The target is an Imm33 domain-containing immunity protein from Pseudomonadota. Its site combines a helix bearing aromatic and charged side chains with neighbouring strands, loops and another helical patch.

Target sequence: MWPFKKKKEPWEEKFAALGPMVLASDQVMGPNRLPVGFAYRVKPNNPYDTGWIFQSGKESQSVLDDNPPKICPLNSFLKMDPTLSEITDKPVGSAWERDSGDAPWKEVFGFKQRR

The starting design, a 75-residue minibinder, meets this site mainly through its first and third helices.

Starting sequence: MSKKEEEELIEHFLEEARNFGISEKEVEEAEREIRREVKKIGNPSNKRERVNKIILKVLDKVLARFKKELAKYFQ

Computed backbone of the complex, before any changes:
Amino acid sequence: MWPFKKKKEPWEEKFAALGPMVLASDQVMGPNRLPVGFAYRVKPNNPYDTGWIFQSGKESQSVLDDNPPKICPLNSFLKMDPTLSEITDKPVGSAWERDSGDAPWKEVFGFKQRR
Amino acid sequence: MSKKEEEELIEHFLEEARNFGISEKEVEEAEREIRREVKKIGNPSNKRERVNKIILKVLDKVLARFKKELAKYFQ
């Protein structure tokens, strides 16, 4: 017998309907956004969190430190840039970069994660 | 529905809202509205259903604001 399942409240479905979430830097958002050029995946904190952090790859560390990333639906990013689907299934602890929105993704090793 | 069960349900929602990333200010405003509305209904036989309807109404307002803010980023 499956273990007693926690009762699912009707409002939980509304959170789930927004789908999975990422953290995104200011540079990959808004009207003058750059393509996502660096992405890494950390351990998710909750069921809605994918663990992905999306960045342009052009941010200085001081800019990243001064401008905390924002929570965004992954599906909003996938609508804008379907090439992100090429990395979204990659494991926690991995990091990926590309030279432009048209370039292939390359894995980055030894990246020290921040979250 | 006991007072303990009522508290656990409200706190469960508030924790899920925080985990989702709703700001502490909005979580606090939602908590105040939920508790105010729950106090008005007393202890009817269908209290859990009525409490969940209150939470849903408040959540719809919160999510509408979240989606409006999100639209600024994906214009």

All structures and binding outcomes here are computed predictions, and none comes from an assay. Each mutant makes its swaps in the binder and is compared with the best design so far, from which it is built.

## Position 13

Does swapping phenylalanine 13 to arginine make this binder stickier to the target? No, it is predicted to be far less sticky.

In the first helix, Phe13 rests against the target's Trp11 and Phe15. The mutant cannot be placed reliably on the target, so its contacts are unknown, but a charge probably suits this greasy patch poorly. Phe13 stays.

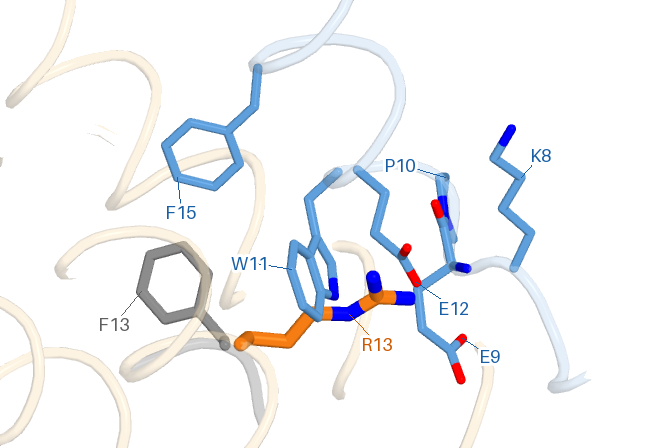
Phenylalanine 13 to arginine, overlaid on the earlier pose near target Trp11 and Phe15, with the old side chain gray, the new one orange and target residues blue. These views use one predicted model apiece and draw its polar contacts as dashes; the description keeps to bonds found in a majority of the models.

## Position 56

Does leucine 56 to phenylalanine favour binding or disfavour it? Neither, the prediction suggests.

From the third helix, either side chain touches the target's Pro10, Trp11 and Lys14. The larger ring finds no new partner, which may be why it adds nothing. Leu56 is kept.

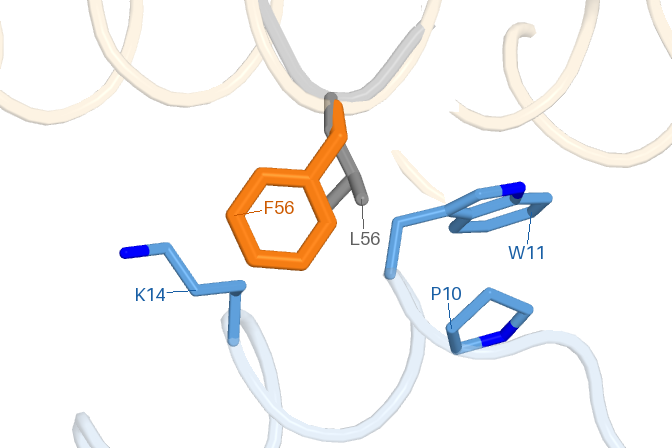
Leucine 56 to phenylalanine, beside target Pro10, Trp11 and Lys14.

## Position 66

Can you tell me whether phenylalanine 66 to tyrosine affects binding? As modelled, it doesn't appear to.

Phe66, in the third helix, lies against the target's Leu18 and Met21. Tyrosine keeps Met21, loses Leu18 and hydrogen-bonds to the backbone of target Ile71, while binder His12 gains a hydrogen bond to target Glu12. The gains and the loss may cancel, and the swap is dropped.

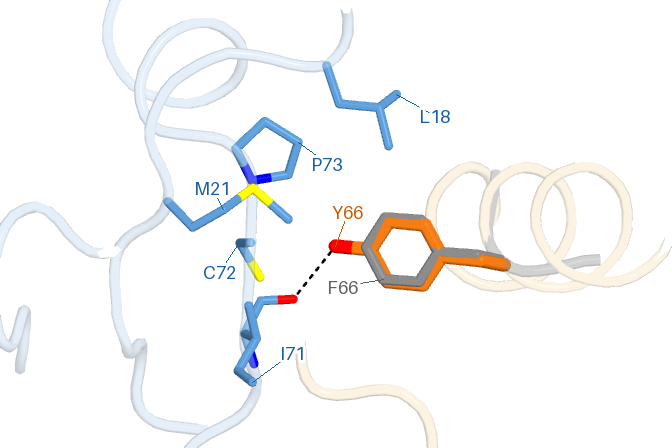
Phenylalanine 66 to tyrosine, with target Leu18, Met21 and Ile71.

## Position 48

Might you tell me if arginine 48 to lysine makes this a weaker binder? Not weaker, just equivalent in the prediction.

Both side chains form a salt bridge from the third helix to the target's Glu9, so either positive group seems to serve. Binder His12 again bonds to target Glu12, without evident benefit. Arg48 remains.

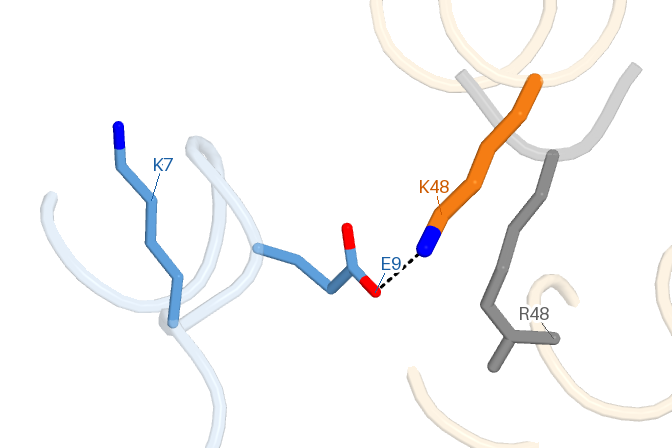
Arginine 48 to lysine, near target Lys7 and Glu9.

## Positions 21 and 55

Do glycine 21 to aspartate and isoleucine 55 to valine make the binder stickier? No, it is computed to be about equally sticky.

The loop residue Gly21 only grazes target Ile71, and aspartate finds no lasting partner. In the third helix, the smaller valine still reaches target Trp11, as isoleucine does. The bond from binder His12 to target Glu12 appears here too. Neither swap is kept.

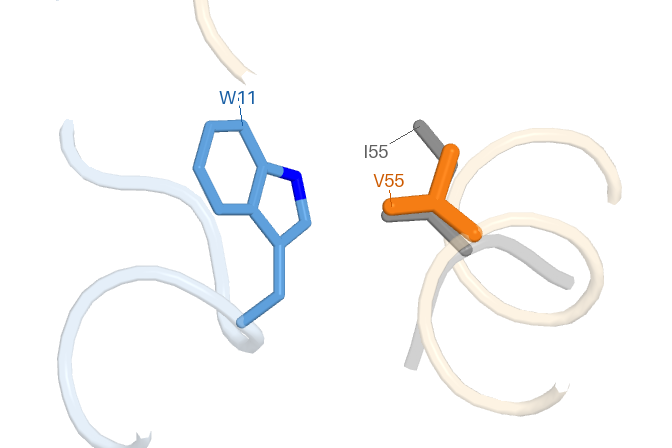
Isoleucine 55 to valine, beside target Trp11.

## Positions 52 and 74

Do asparagine 52 to valine and phenylalanine 74 to tyrosine favour binding or disfavour it? Neither, it seems from the modelling.

Both sit in the third helix. Valine gives up asparagine's hydrogen bonds to target Glu9 and Trp11, and leans on Pro10 and Trp11. Phe74 touches target Cys72, Ser76, Phe77 and Met80, whereas tyrosine retains only Ser76. New contacts from binder His12 to target Glu9, Trp11 and Glu12 may offset these losses. The starting design stands.

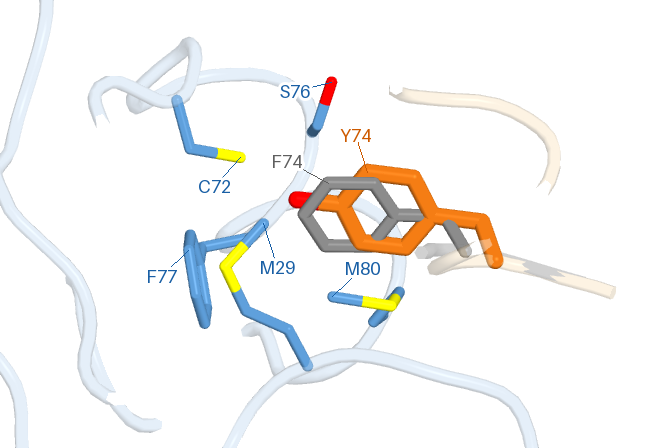
Phenylalanine 74 to tyrosine, with target Cys72, Ser76, Phe77 and Met80.

## Position 52

Can you tell me whether asparagine 52 to arginine affects binding? It seems to: predicted binding improves.

Arginine replaces asparagine's hydrogen bonds with a salt bridge to target Glu9, which binder Arg48 relinquishes, and lies along target Pro10 and Trp11. Its long, charged side chain plausibly supplies packing and charge pairing at once. Binder His12 also gains a hydrogen bond to target Trp11 and touches Glu9 and Glu12, though it does that in the previous mutant too. Arg52 is carried forward.

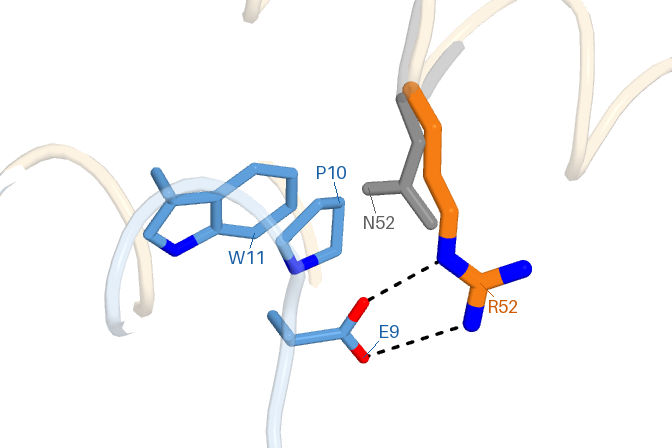
Asparagine 52 to arginine, beside target Glu9, Pro10 and Trp11.

## Position 69

I wonder, does glutamate 69 to glutamine make this a weaker binder? Not weaker; it is predicted to be stronger, in fact.

The swap removes a negative charge from the third helix, but neither residue holds a contact with the target. Nearby, binder Tyr73 newly touches target Cys72. The effect may be indirect, and the contacts do not settle its cause. Gln69 joins the best design so far.

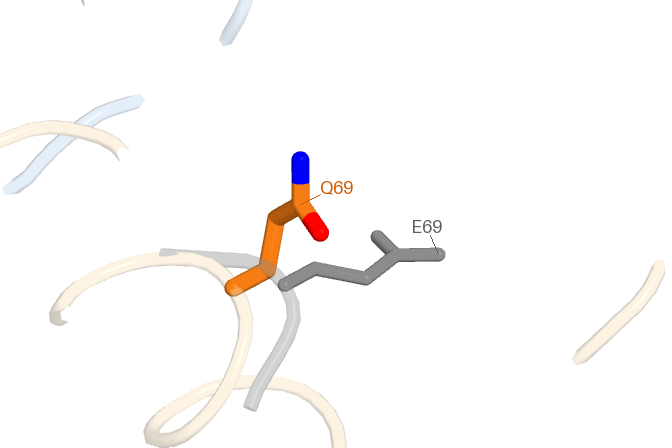
Glutamate 69 to glutamine, with no target residue near enough to draw.

## Positions 13 and 72

Do phenylalanine 13 to isoleucine and lysine 72 to glycine make the binder stickier? No, it is expected to be less sticky.

Isoleucine still meets target Trp11 and Phe15, but binder Glu16 loses its packing against Trp11 and Glu12, and binder Ala17 leaves Phe15. Lys72 only brushes target Gly30 and Pro31; glycine loses even that and may loosen the helix. Either swap could be responsible, and both are dropped.

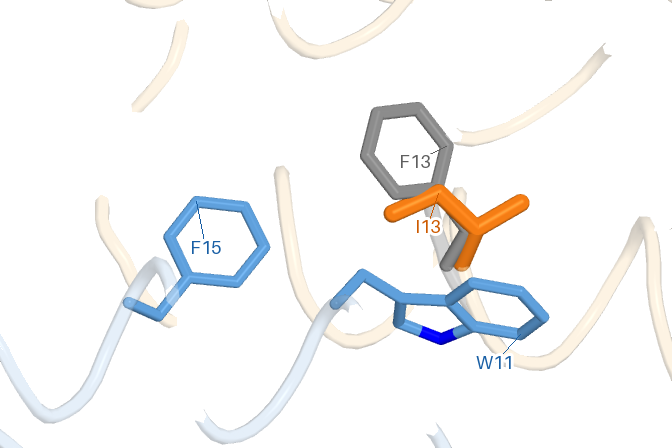
Phenylalanine 13 to isoleucine, beside target Trp11 and Phe15.

## Position 66 again

Does phenylalanine 66 to asparagine favour binding or disfavour it? It strongly disfavours predicted binding.

In the best design so far, the ring spans target Leu18, Met21 and Pro73. Short, polar asparagine holds none of them. Binder Arg52 also slips from target Pro10, and binder Tyr73 from target Cys72. Since tyrosine is tolerated, a broad packing surface is probably what matters. Phe66 stays.

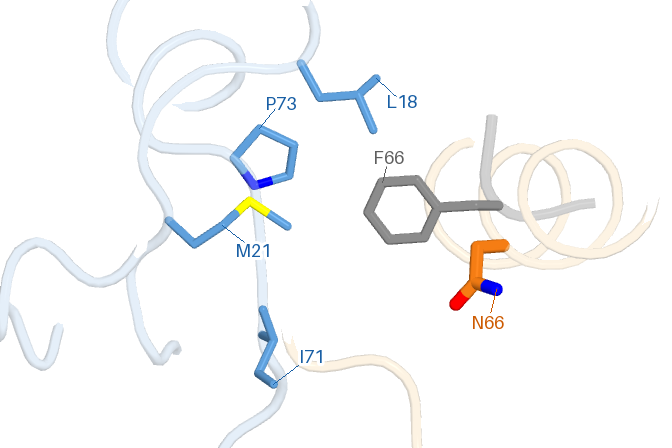
Phenylalanine 66 to asparagine, with target Leu18, Met21 and Pro73.

## Position 63

Can you tell me whether leucine 63 to isoleucine affects binding? It doesn't appear to in the prediction.

This third-helix position trades contact with target Phe15 for Leu18, apparently an even exchange of hydrophobic partners. Leu63 is retained.

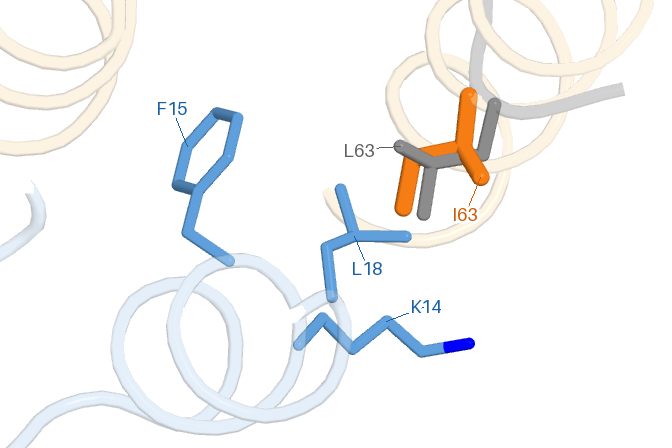
Leucine 63 to isoleucine, near target Lys14, Phe15 and Leu18.

## Position 70

Might you tell me if leucine 70 to histidine makes this a weaker binder? Yes, a weaker one, as modelled.

Leu70, in the third helix, rests on target Pro73. Histidine keeps that contact, adds target Cys72 and hydrogen-bonds to the backbone of Ile71. The extra contacts do not explain the decline; perhaps stripping water from the polar ring costs more than they repay. Leu70 remains.

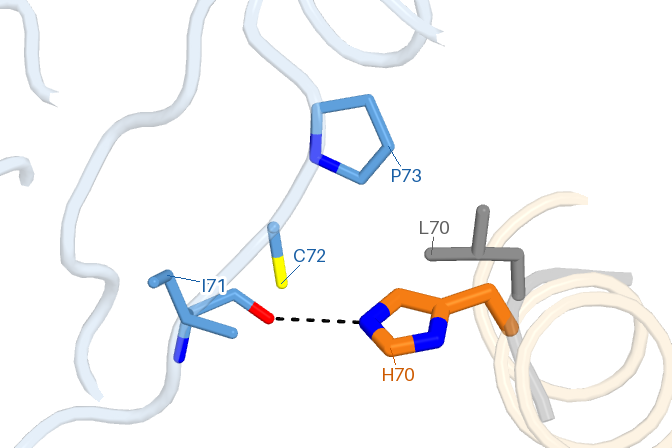
Leucine 70 to histidine, beside target Ile71, Cys72 and Pro73.

## Position 20

Does phenylalanine 20 to leucine make the binder stickier? No, it is predicted to be about as sticky.

From the first helix, both reach target Phe15, Leu18, Met21 and Tyr48, so a ring seems unnecessary. Binder Glu16 loses contact with target Glu12, and binder Asn19 its backbone hydrogen bond to target Asn46, at no apparent net cost. The swap is set aside.

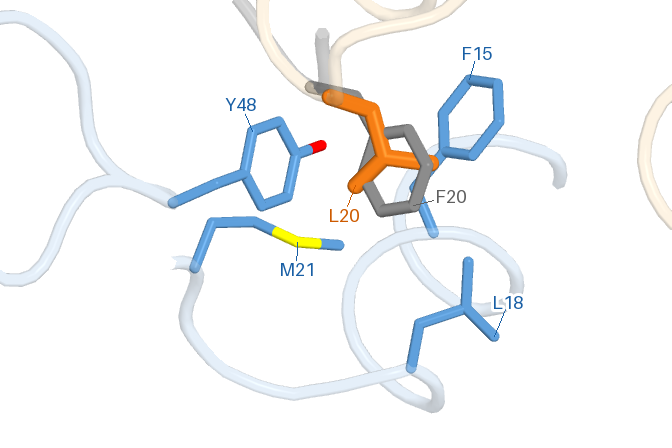
Phenylalanine 20 to leucine, with target Phe15, Leu18, Met21 and Tyr48.

## Position 13 again

Does phenylalanine 13 to tyrosine favour binding or disfavour it? It disfavours computed binding, by a wide margin.

With one added hydroxyl, the side chain leaves target Trp11 and Phe15 to touch and hydrogen-bond with Glu9. Its neighbours shift too: binder Leu9 and His12 lose interactions with target Trp11, while binder Phe20 moves onto it. The aromatic patch seems not to accommodate a polar tip here. Phe13 is kept.

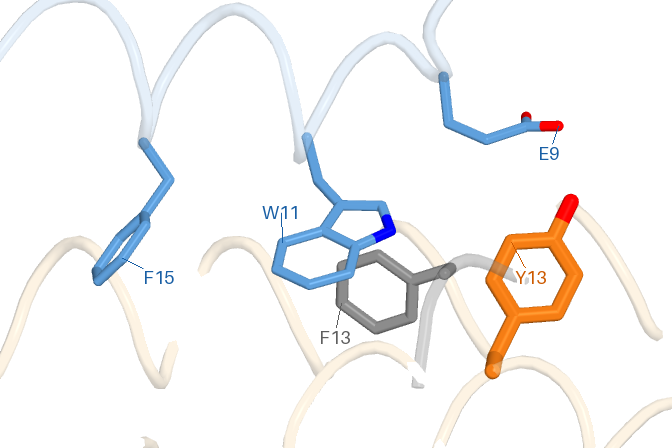
Phenylalanine 13 to tyrosine, near target Glu9, Trp11 and Phe15.

## Positions 17 and 20

Can you tell me whether alanine 17 to methionine with phenylalanine 20 to serine affects binding? It seems to: predicted binding weakens greatly.

Both original residues touch target Phe15, and the mutant has no trustworthy placement from which to read new contacts. Methionine may crowd the site, serine may leave a hydrophobic patch uncovered, or both. Neither goes forward.

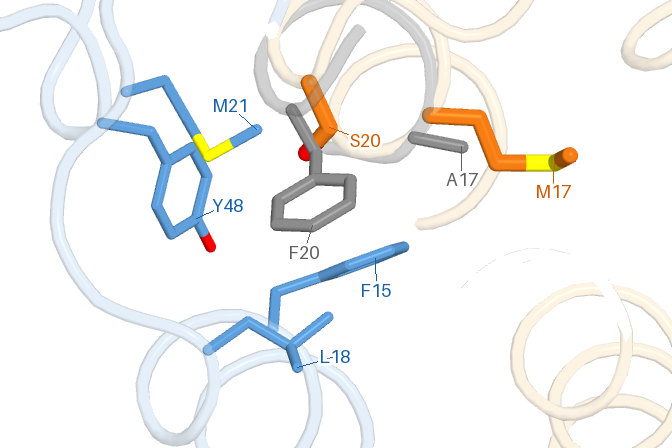
Alanine 17 to methionine and phenylalanine 20 to serine, overlaid on the earlier pose near target Phe15, Leu18, Met21 and Tyr48.

## Positions 20 and 55

I wonder, do phenylalanine 20 to threonine and isoleucine 55 to methionine make this a weaker binder? Not weaker; the prediction is for a stronger one.

Threonine loses target Leu18 but keeps Phe15, Met21 and Tyr48, perhaps helped by the methyl group that serine lacks. Flexible methionine keeps isoleucine's contact with target Trp11 and may fit it more closely. Binder Asn19 trades its backbone hydrogen bond to target Asn46 for a side-chain one, while binder Glu16 loses packing against target Trp11 and Glu12. Neither swap can be credited alone, and both are kept.

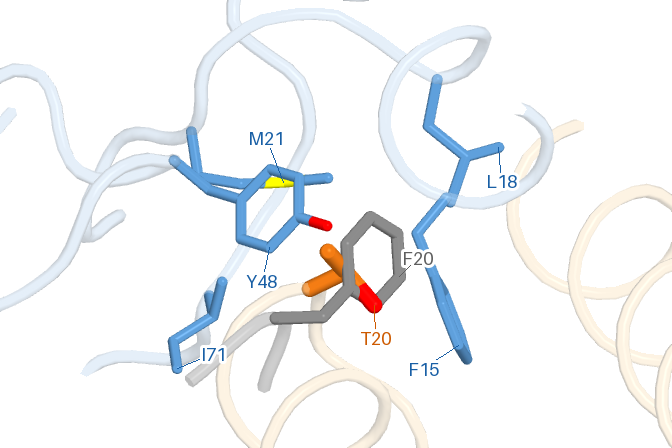
Phenylalanine 20 to threonine, with target Phe15, Leu18, Met21 and Tyr48.

## What does this target want?

The best design overall carries asparagine 52 to arginine, glutamate 69 to glutamine, phenylalanine 20 to threonine and isoleucine 55 to methionine. It is predicted to bind far better than the start, with a confidently modelled interface.

Final sequence: MSKKEEEELIEHFLEEARNTGISEKEVEEAEREIRREVKKIGNPSNKRERVRKIMLKVLDKVLARFKKQLAKYFQ

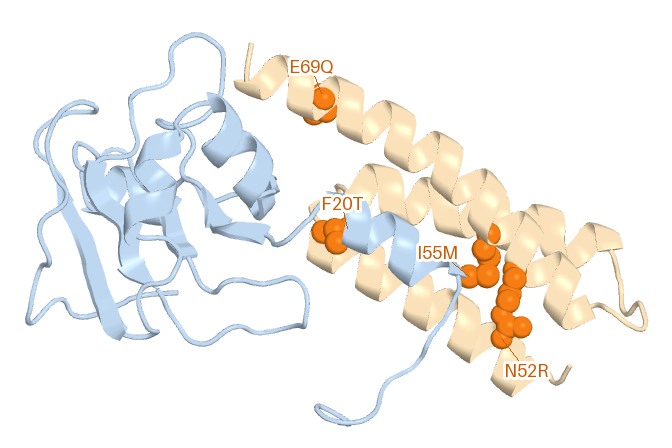
The final complex, with the target pale blue, the binder pale orange and the side chains that differ from the start as orange spheres.

The predictions favour hydrophobic cover for the target's Trp11 and Phe15, supplied by binder Phe13, Ala17, Met55, Leu56 and Leu59. Beside that patch, binder Arg52 and Asp60 pair with target Glu9 and Lys14, while binder His12, Glu16 and Asn19 add hydrogen bonds.

Further along the binder, they favour an aromatic ring at 66, leucine over histidine at 70 and glutamine over glutamate at 69. Position 20 accepts leucine, or threonine when accompanied by Met55.

They disfavour a charge or hydroxyl at 13, a small polar residue at 66, and the pairs Met17 with Ser20 and Ile13 with Gly72. Where this target offers hydrophobic surface, an extra hydrogen bond is no guarantee of better predicted binding.